Nanobody edits against a YceI-like protein from Bacteroidota

Target, a lipid/polyisoprenoid-binding YceI-like domain-containing protein (possibly one domain of it): MNNEKIFKSMKKKFYILIIFAFTSNVAISQMYKANSGMVRFFSEATIENIEATSKRVSSILNTKTKQIVFQIPITGFDFDKDLMKEHFNENYLESEKYPKGTFSGKIIEDIDYTEDGKYTATAKGTLKIHGIEKERTIKGTITIKDGVISLLGKFYVVLQDHKVKIPKILFSNIAEKVEVTIKVTYKPYVKK

Starting nanobody, the binder: QVQLQESGGGLVMTGGSLRLSCAVSGRTSSIFAMAWFRQAPGKEREFVSGMILAYGFPYSADSVKDRFTISRDKTKNTVYLQMNSLKPEDTAVYYCAADTSYSLLDIDEEQRFAYWGQGTQVTVSS

Structure prediction before any mutation:
């Protein structure tokens, strides 16, 4: 048996093992928080569409417990018209009394957040709007690319379920159902 | 006003277990999150583990996430810290703290927590 050949083989395997072990020691966070976010609601109507967008999105994700939480300030929604923003906050959502829309739930799927890919993510939990809680199952997509976690969700909210009343004279023939789109990019929850 | 009382500290051998309790009294409905912090001699107080009560959402420092578990008994207004596989470096005074800010920002920061207990000593011997 040639000792030099065995020794060189062991060095090569040891070097490969060291490189693999070093890359395996890259910190994998259990906790993630929103780095950027956008939530938009939209209702198609026969006369005038209703639309508002906010970039004020707070969210945390625990990949071990599979729990996800959102808090979205109602005052953060932008409208084309300032008067609509005023009515939305004062009359429809009553944002002084109910300052945030919230969702708290669990993602049903077992997602490997260390593996790049596009995954179905189904969140089951409680949606609270206008102080009214409703149990919801919301389907979306989690995309993992180079350690960056992104979420896209689309779902409907029935305004009547949350006791949100919009005068018909302002929105003739408006469906009382709005489509919500939420997009979030997460970063690890960095500790001090 | 919120009042916090820790219990369950003591002396334990390396590899042992302890369960800390934090009894909460007063205006408990105002509490958004509960957390445990610890301070070893000559060190700054550091976050250990917490729970956002409204969402049942636990979160822990990476250094303890595999050994410590936070839980809650809603009927007794009590939060627990189950500490397993204890090490000498876990020796510290452990404090229970309560937060009323209703925010997801900086949930592990000491300054968020308005109410604090007196602390309980945990000593892990070789």
């Amino acid at each position: 048996m040639n000792n030099e050949k065995i020794f060189k083989s062991m060095k090569k395997k040891f070097y490969i093992l060291i490189i693999f072990a070093f890359t395996s020691n890259v910190a994998i966070s259990q906790m993630y928080k929103a780095n950027s976010g956008m939530v938009r609601f939209f209702s198609e109507a026969t006369i005038e569409n209703i639309e508002a967008t906010s970039k004020r999105v707070s969210s945390i994700l625990n990949t071990k417990t599979k729990q996800i939480v959102f808090q979205i300030p109602i005052t953060g929604f932008d409208f084309d018209k300032d008067l609509m923003k005023e009515h939305f906050n004062e009359n429809y959502l009553e944002s002084e009394k109910y300052p945030k829309g919230t969702f708290s739930g669990k993602i049903i799927e077992d997602i490997d957040y260390t593996e790049d890919g596009k995954y179905t993510a189904t969140a089951k939990g409680t949606l609270k709007i206008h102080g009214i809680e409703k149990e919801r199952t919301i389907k979306g997509t989690i995309t993992i690319k180079d350690g960056v976690i992104s979420l896209l969700g689309k779902f409907y909210v029935v305004l009547q379920d949350h006791k949100v009343k919009i005068p018909k004279i302002l929105f003739s023939n408006i469906a009382e159902k709005v489509e919500v789109t939420i997009k979030v990019t997460y970063k690890p929850y960095v500790k001090k | 006003q919120v009042q916090l009382q820790e219990s369950g500290g003591g002396l334990v051998m390396t590899g042992g277990s302890l369960r800390l309790s934090c009894a909460v009294s007063g205006r408990t409905s105002s509490i958004f999150a509960m957390a445990w912090f610890r301070q070893a001699p000559g060190k700054e107080r550091e976050f250990v583990s917490g729970m956002i009560l409204a969402y049942g959402f636990p979160y822990s420092a990476d250094s303890v996430k595999d050994r410590f578990t936070i839980s809650r008994d809603k009927t007794k207004n009590t939060v627990y810290l189950q500490m397993n596989s204890l090490k000498p470096e876990d020796t510290a005074v452990y404090y229970c703290a309560a937060d009323t800010s209703y925010s997801l920002l900086d949930i592990d920061e000491e300054q968020r927590f308005a109410y604090w207990g007196q602390g309980t000593q945990v000593t892990v011997s070789s």

The site lay mostly on the target's strands, around I60, V69 and Q71, and extended to its C-terminal loop at Y189. The binder reached it mainly through CDR2 and CDR3. All structures and binding outcomes here were computed, and none was measured. Residues are numbered sequentially along each chain, without an antibody numbering scheme. Each design was made by editing the incumbent, the best design so far, and was compared with it.

Design 1. F57N replaced a CDR2 phenylalanine that lay against target M31, I60, N62, Q67 and V69. The edit was predicted to weaken binding greatly, and no reliable pose emerged. A small, polar amide probably could not cover this partly hydrophobic patch as the ring had.

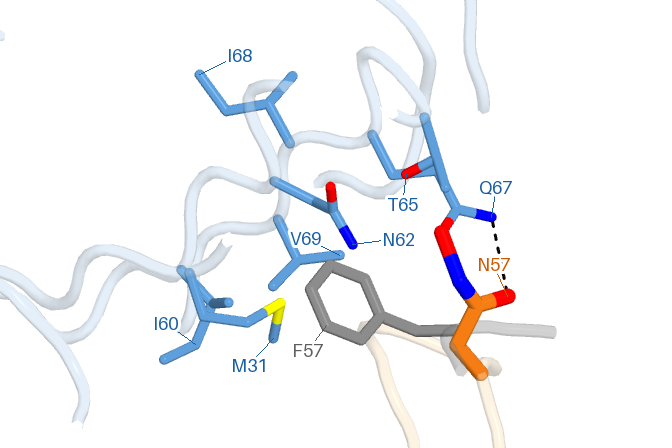
F57N, with the old side chain in gray, the new one in orange and target residues, including M31, I60 and V69, in blue. The close-ups each come from a single predicted structure, whose polar contacts are dashed; the description keeps to bonds found in a majority of the models.

Design 2. F57Y/L104I changed the same phenylalanine and a CDR3 leucine that rested on target S58, I60, V69 and Q71. Predicted binding was far weaker, and the binder could not be placed with confidence. The added hydroxyl or the shifted branch may have fitted poorly, but the pair could not show which.

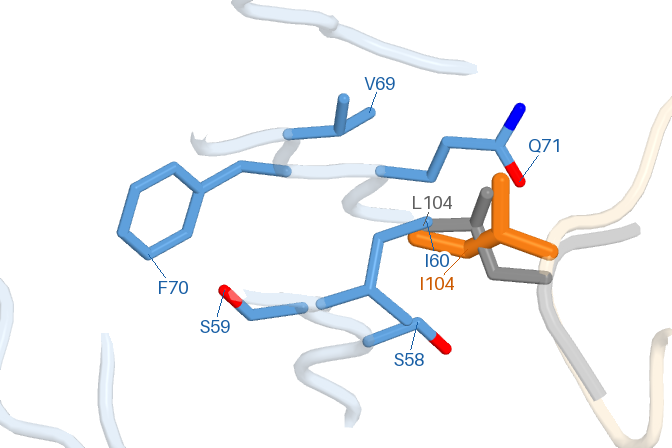
L104I beside target S58, I60, V69 and Q71.

Design 3. Y102M replaced a CDR3 tyrosine whose backbone hydrogen-bonded to target K100. This design was far inferior by the score and had no dependable pose. The contacts did not explain the loss, since methionine can form the same backbone bond.

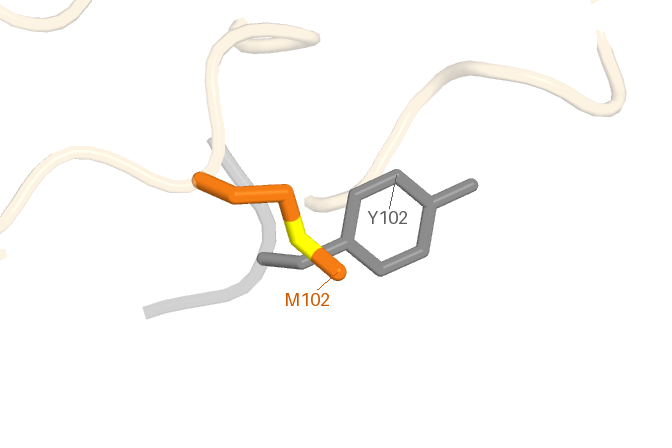
Y102M laid onto the earlier design's pose, with no target residue near enough to draw.

Design 4. L104W put tryptophan in place of the leucine on target S58, I60, V69 and Q71. The variant was predicted to bind much more weakly, and its position on the target was uncertain. The rigid indole was probably too large for the space.

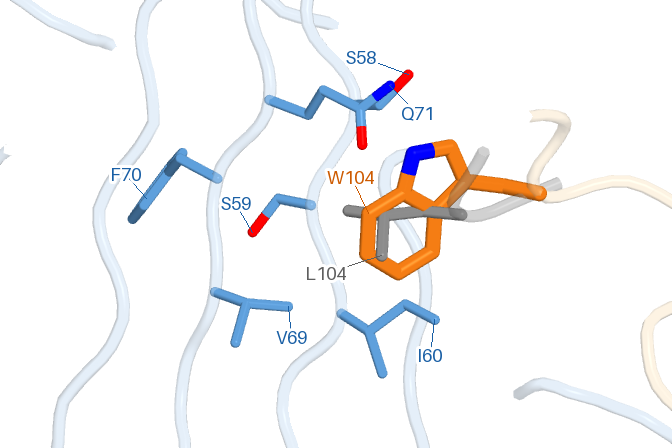
L104W with target S58, I60, V69 and Q71.

Design 5. F32L changed a CDR1 phenylalanine that only grazed target Q71. Predicted binding fell sharply, leaving no trustworthy pose. So light a contact hardly accounted for this, although the ring may have supported the binder's own loops.

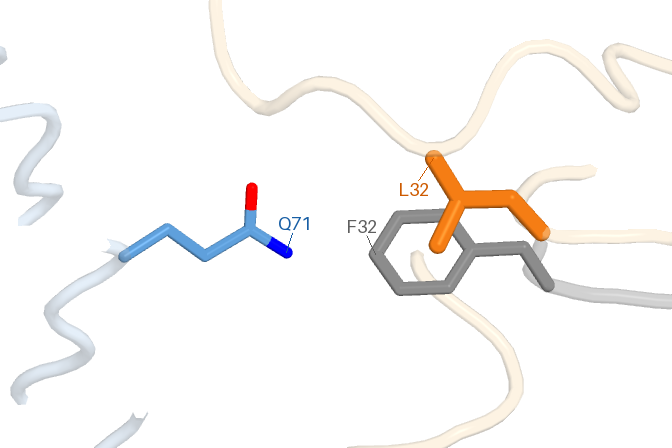
F32L next to target Q71.

Design 6. F57N/L105Q removed the ring over target M31, I60 and V69, along with a CDR3 leucine that brushed target S58 and Y189. The pair was predicted to weaken binding severely, with no convincing pose. F57N had done the same alone, so little could be learned about L105Q. The starting nanobody remained the incumbent.

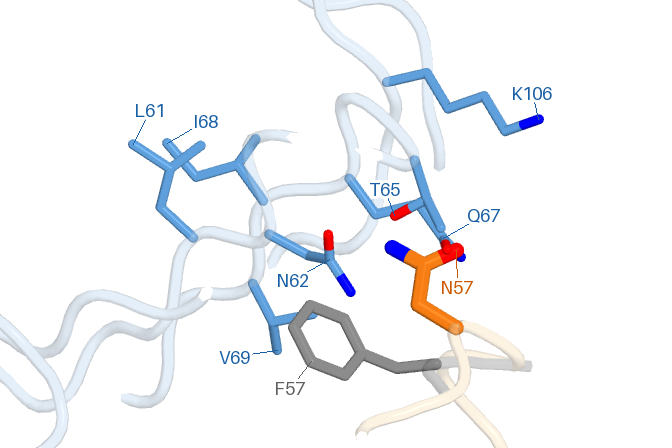
F57N laid onto the earlier design's pose, near target N62, Q67 and V69.

Design 7. P58T replaced a CDR2 proline that leaned on target T65 and made a backbone hydrogen bond to target N62. The design was predicted to bind more tightly and became the incumbent. Binder T58 gave up the T65 contact, kept the N62 bond and added a backbone bond to target Q67. Elsewhere, binder Y55 gained a backbone bond to target S104, and binder D66 formed a salt bridge with target K64. Unlike proline, threonine has a backbone NH to donate, which probably helped CDR2 pair with the target's strand.

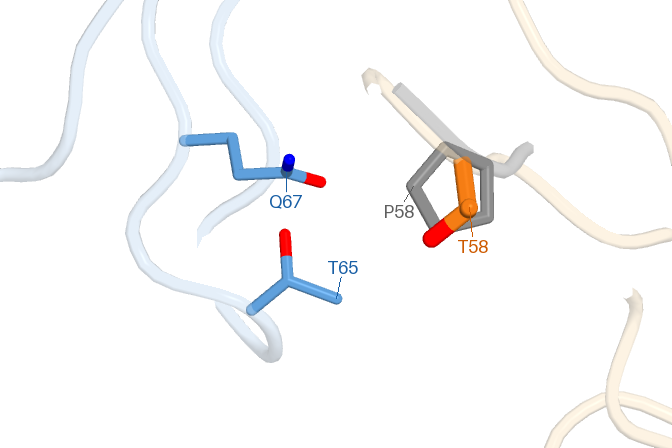
P58T beside target T65 and Q67.

Design 8. Y102H/S103G changed the tyrosine bonded to target K100 and a neighboring serine that lightly touched target Q71 and K100. Predicted binding was weaker. Binder H102 held no lasting contact, while G103 made backbone bonds to target Q71 and K100. Binder L105 settled onto target S58 and S59, and binder S60 bonded to target Q30, but binder L104 lost its packing on target S58, S59 and I60. The loop seemed to have shifted, trading a well-seated leucine for less useful contacts.

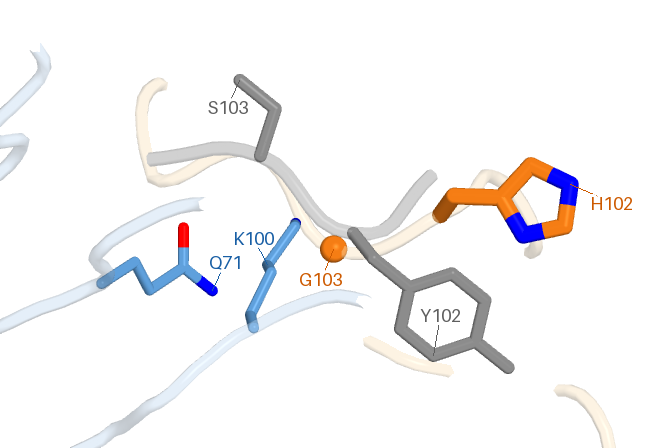
S103G and Y102H with target Q71 and K100.

Design 9. Y59F/I107V trimmed a CDR2 tyrosine lying on target M31 and a CDR3 isoleucine that packed against target Y189 and bonded to it through the backbone. The result was inferior by the score. Both new residues kept those contacts, but the backbone bond from binder Y55 to target S104 disappeared. Losing either the hydroxyl or the methyl group could have loosened the fit.

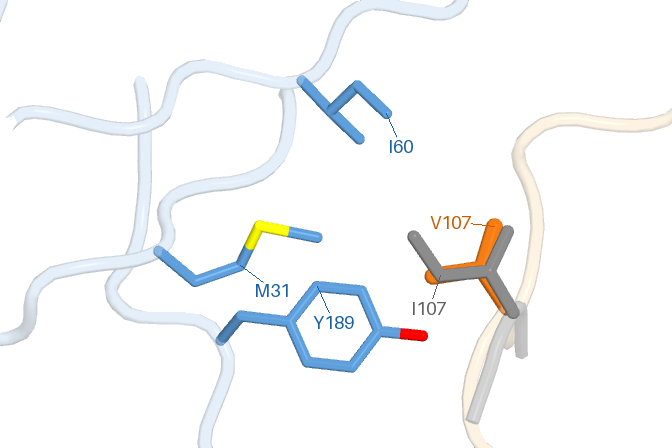
I107V among target M31, I60 and Y189.

Design 10. L104M replaced the leucine that, in the incumbent, covered target S58, S59, I60, V69 and Q71. The edit was predicted to weaken binding substantially. Methionine touched the same residues, so the contacts alone gave no explanation. A flexible, unbranched chain may have filled the space less snugly than a compact, branched one.

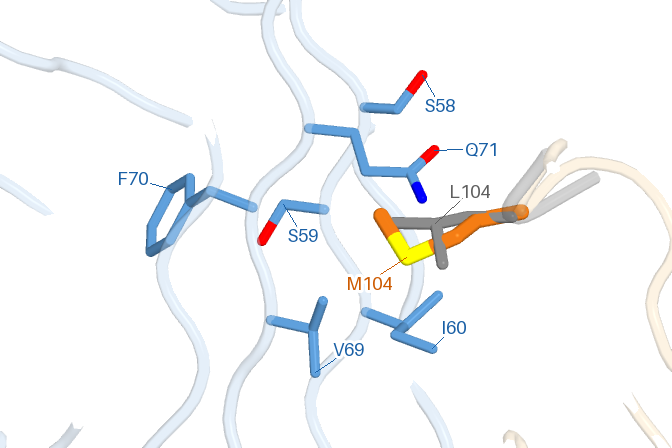
L104M over target S58, S59, I60, V69 and Q71.

Design 11. Y102H alone replaced the tyrosine whose backbone bonded to target K100. Predicted binding was essentially unchanged, and the incumbent stayed. Histidine kept the bond. This pointed to S103G, alone or in combination with the histidine, as the source of the loss in design 8.

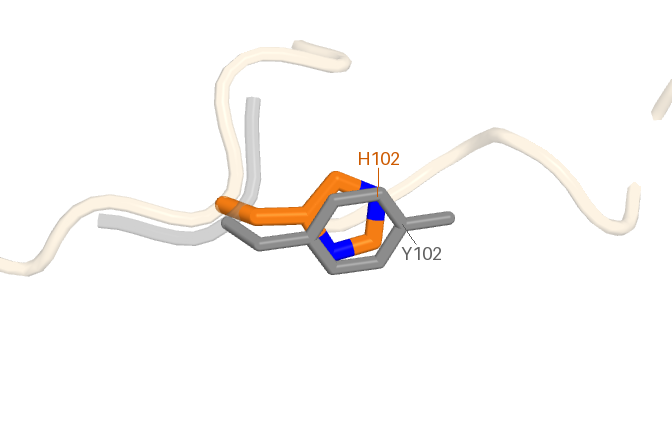
Y102H, with no target residue close enough to be shown.

Design 12. G56L/Y59F changed a CDR2 glycine with a backbone bond to target Q67 and the tyrosine on target M31. The variant was predicted to bind more weakly. Both contacts survived, but binder Y55 again lost its backbone bond to target S104. Sharing that loss with design 9 cast suspicion on Y59F, though it was never tested alone.

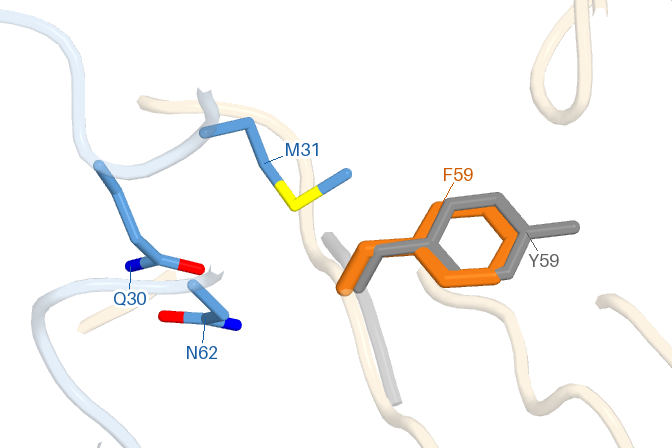
Y59F near target Q30, M31 and N62.

Design 13. Y55L/S103Q replaced a CDR2 tyrosine that packed on target V69 and S104 and hydrogen-bonded to target Q71 and S104. It also lengthened the serine at the edge of target Q71 and K100. By the score the design was greatly inferior, and no credible pose was found. Leucine lacked both the ring and the hydroxyl, a plausible cause, but crowding by the new glutamine could not be excluded.

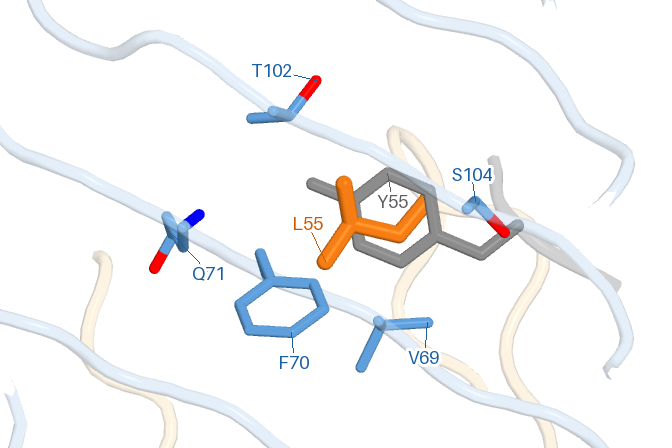
Y55L with target V69, Q71, T102 and S104.

Design 14. D108M replaced a CDR3 aspartate that hydrogen-bonded to target Y189 and packed against it. The edit was predicted to strengthen binding greatly, and this design became the incumbent. Methionine lay against target M31, Y189 and K191, and binder L104 gained a backbone bond to target Y189. A long, nonpolar side chain probably suited the tyrosine ring and the lysine's hydrocarbon stem better than a carboxylate, which is costly to strip of water.

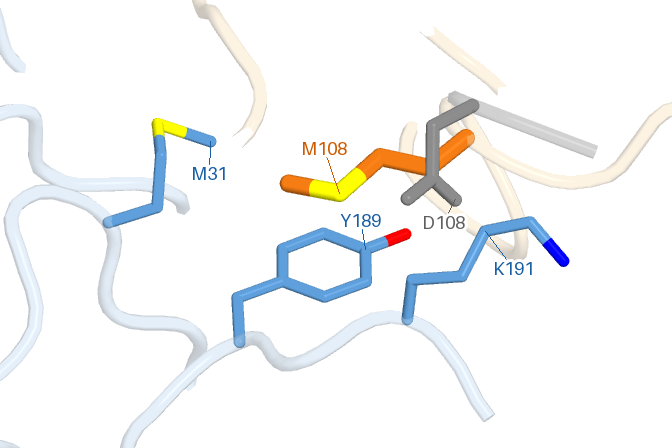
D108M among target M31, Y189 and K191.

Design 15. L104I moved the branch of the leucine that packed on target S58, S59, I60, V69 and Q71 and bonded to target Y189. Predicted binding stayed about level, and the edit was not kept. Isoleucine preserved the packing, with a backbone bond to target Q71 in place of the one to Y189. Either branched isomer apparently fitted. That made F57Y the likelier cause of the loss in design 2, although the incumbent had changed since then.

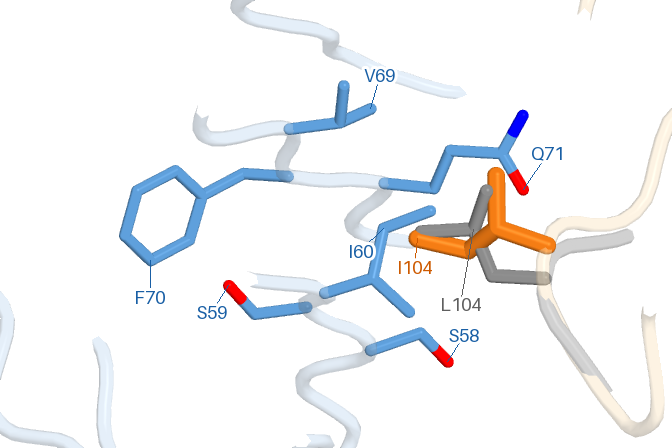
L104I against target S58, S59, I60, V69 and Q71.

Design 16. Y102S/E109Q changed the tyrosine, which now packed on target K100 as well as bonding to it, and a CDR3 glutamate that by now only skimmed target K191 and K192. The design was comparable by the score, so the incumbent stood. Binder S102 made backbone bonds to target Q71 and K100 and a further hydrogen bond to K100, while Q109 remained peripheral. The polar bonds may have offset the lost packing.

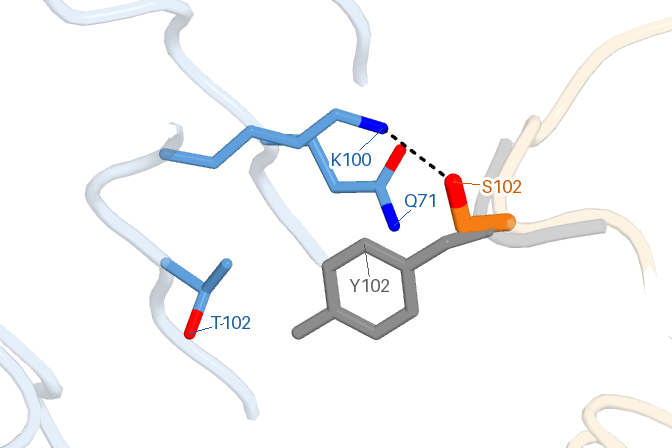
Y102S near target Q71, K100 and T102.

Design 17. Y102D/L105D put aspartates in place of the tyrosine on target K100 and a leucine that scarcely reached target Y189. Predicted binding was stronger, making this the incumbent. Binder D102 kept the backbone bond to target K100, added a salt bridge to it and hydrogen-bonded to target Q71. Binder D105 formed a salt bridge with target K33. Binder K65 gained packing on target K64, while binder M108 left target M31. Pairing with lysines around the hydrophobic patch probably drove the gain, but neither edit was tested alone.

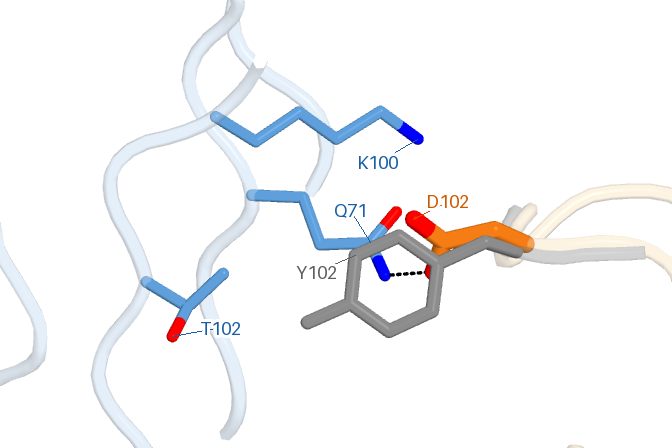
Y102D beside target Q71, K100 and T102.

Design 18. D105E lengthened the aspartate paired with target K33. The edit was predicted to leave binding much the same and was not carried forward. Glutamate kept the salt bridge, although binder K65 lost its packing on target K64. The flexible lysine could apparently meet an acid of either length.

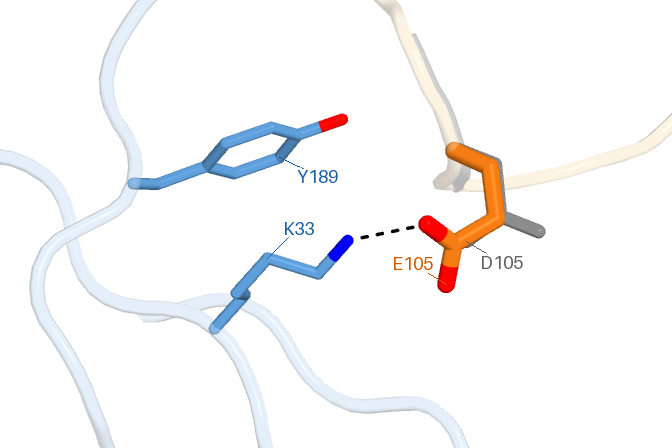
D105E with target K33 and Y189.

The best design overall was design 17, carrying P58T/Y102D/L105D/D108M. It was predicted to bind far more tightly than the starting nanobody, with a confidently modelled interface.

Final nanobody: QVQLQESGGGLVMTGGSLRLSCAVSGRTSSIFAMAWFRQAPGKEREFVSGMILAYGFTYSADSVKDRFTISRDKTKNTVYLQMNSLKPEDTAVYYCAADTSDSLDDIMEEQRFAYWGQGTQVTVSS

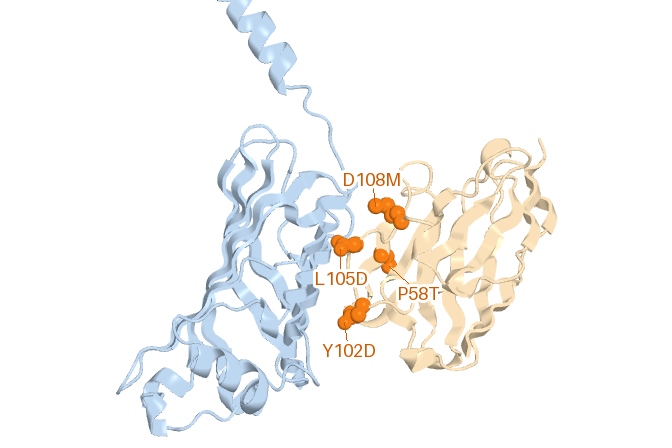
The whole final complex, with the target in pale blue, the binder in pale orange and side chains that differ from the start as orange spheres.

Against this target, the predictions favored closely fitted side chains over the patch around target I60 and V69: phenylalanine at binder 57, and leucine or isoleucine at binder 104. Binder Y55 added packing and a hydrogen bond to target Q71. Nearby, they favored threonine over proline at binder 58, with its backbone bonded to target N62 and Q67. At the target's C-terminal loop, binder D106 and I107 held Y189 through backbone bonds, and nonpolar methionine was strongly preferred to aspartate at binder 108. Around the rim, acids at binder 102 and 105, facing target K100 and K33, were favored as a pair, with aspartate or glutamate serving at 105.

The edits to avoid, by these predictions, were asparagine at binder 57, tryptophan or methionine at 104, methionine at 102 and leucine at 32, even though F32 hardly met the target. F57Y, Y55L, Y59F, G56L, I107V and the edits to binder S103 appeared only in unfavorable pairs, so they were suspect but not individually ruled out.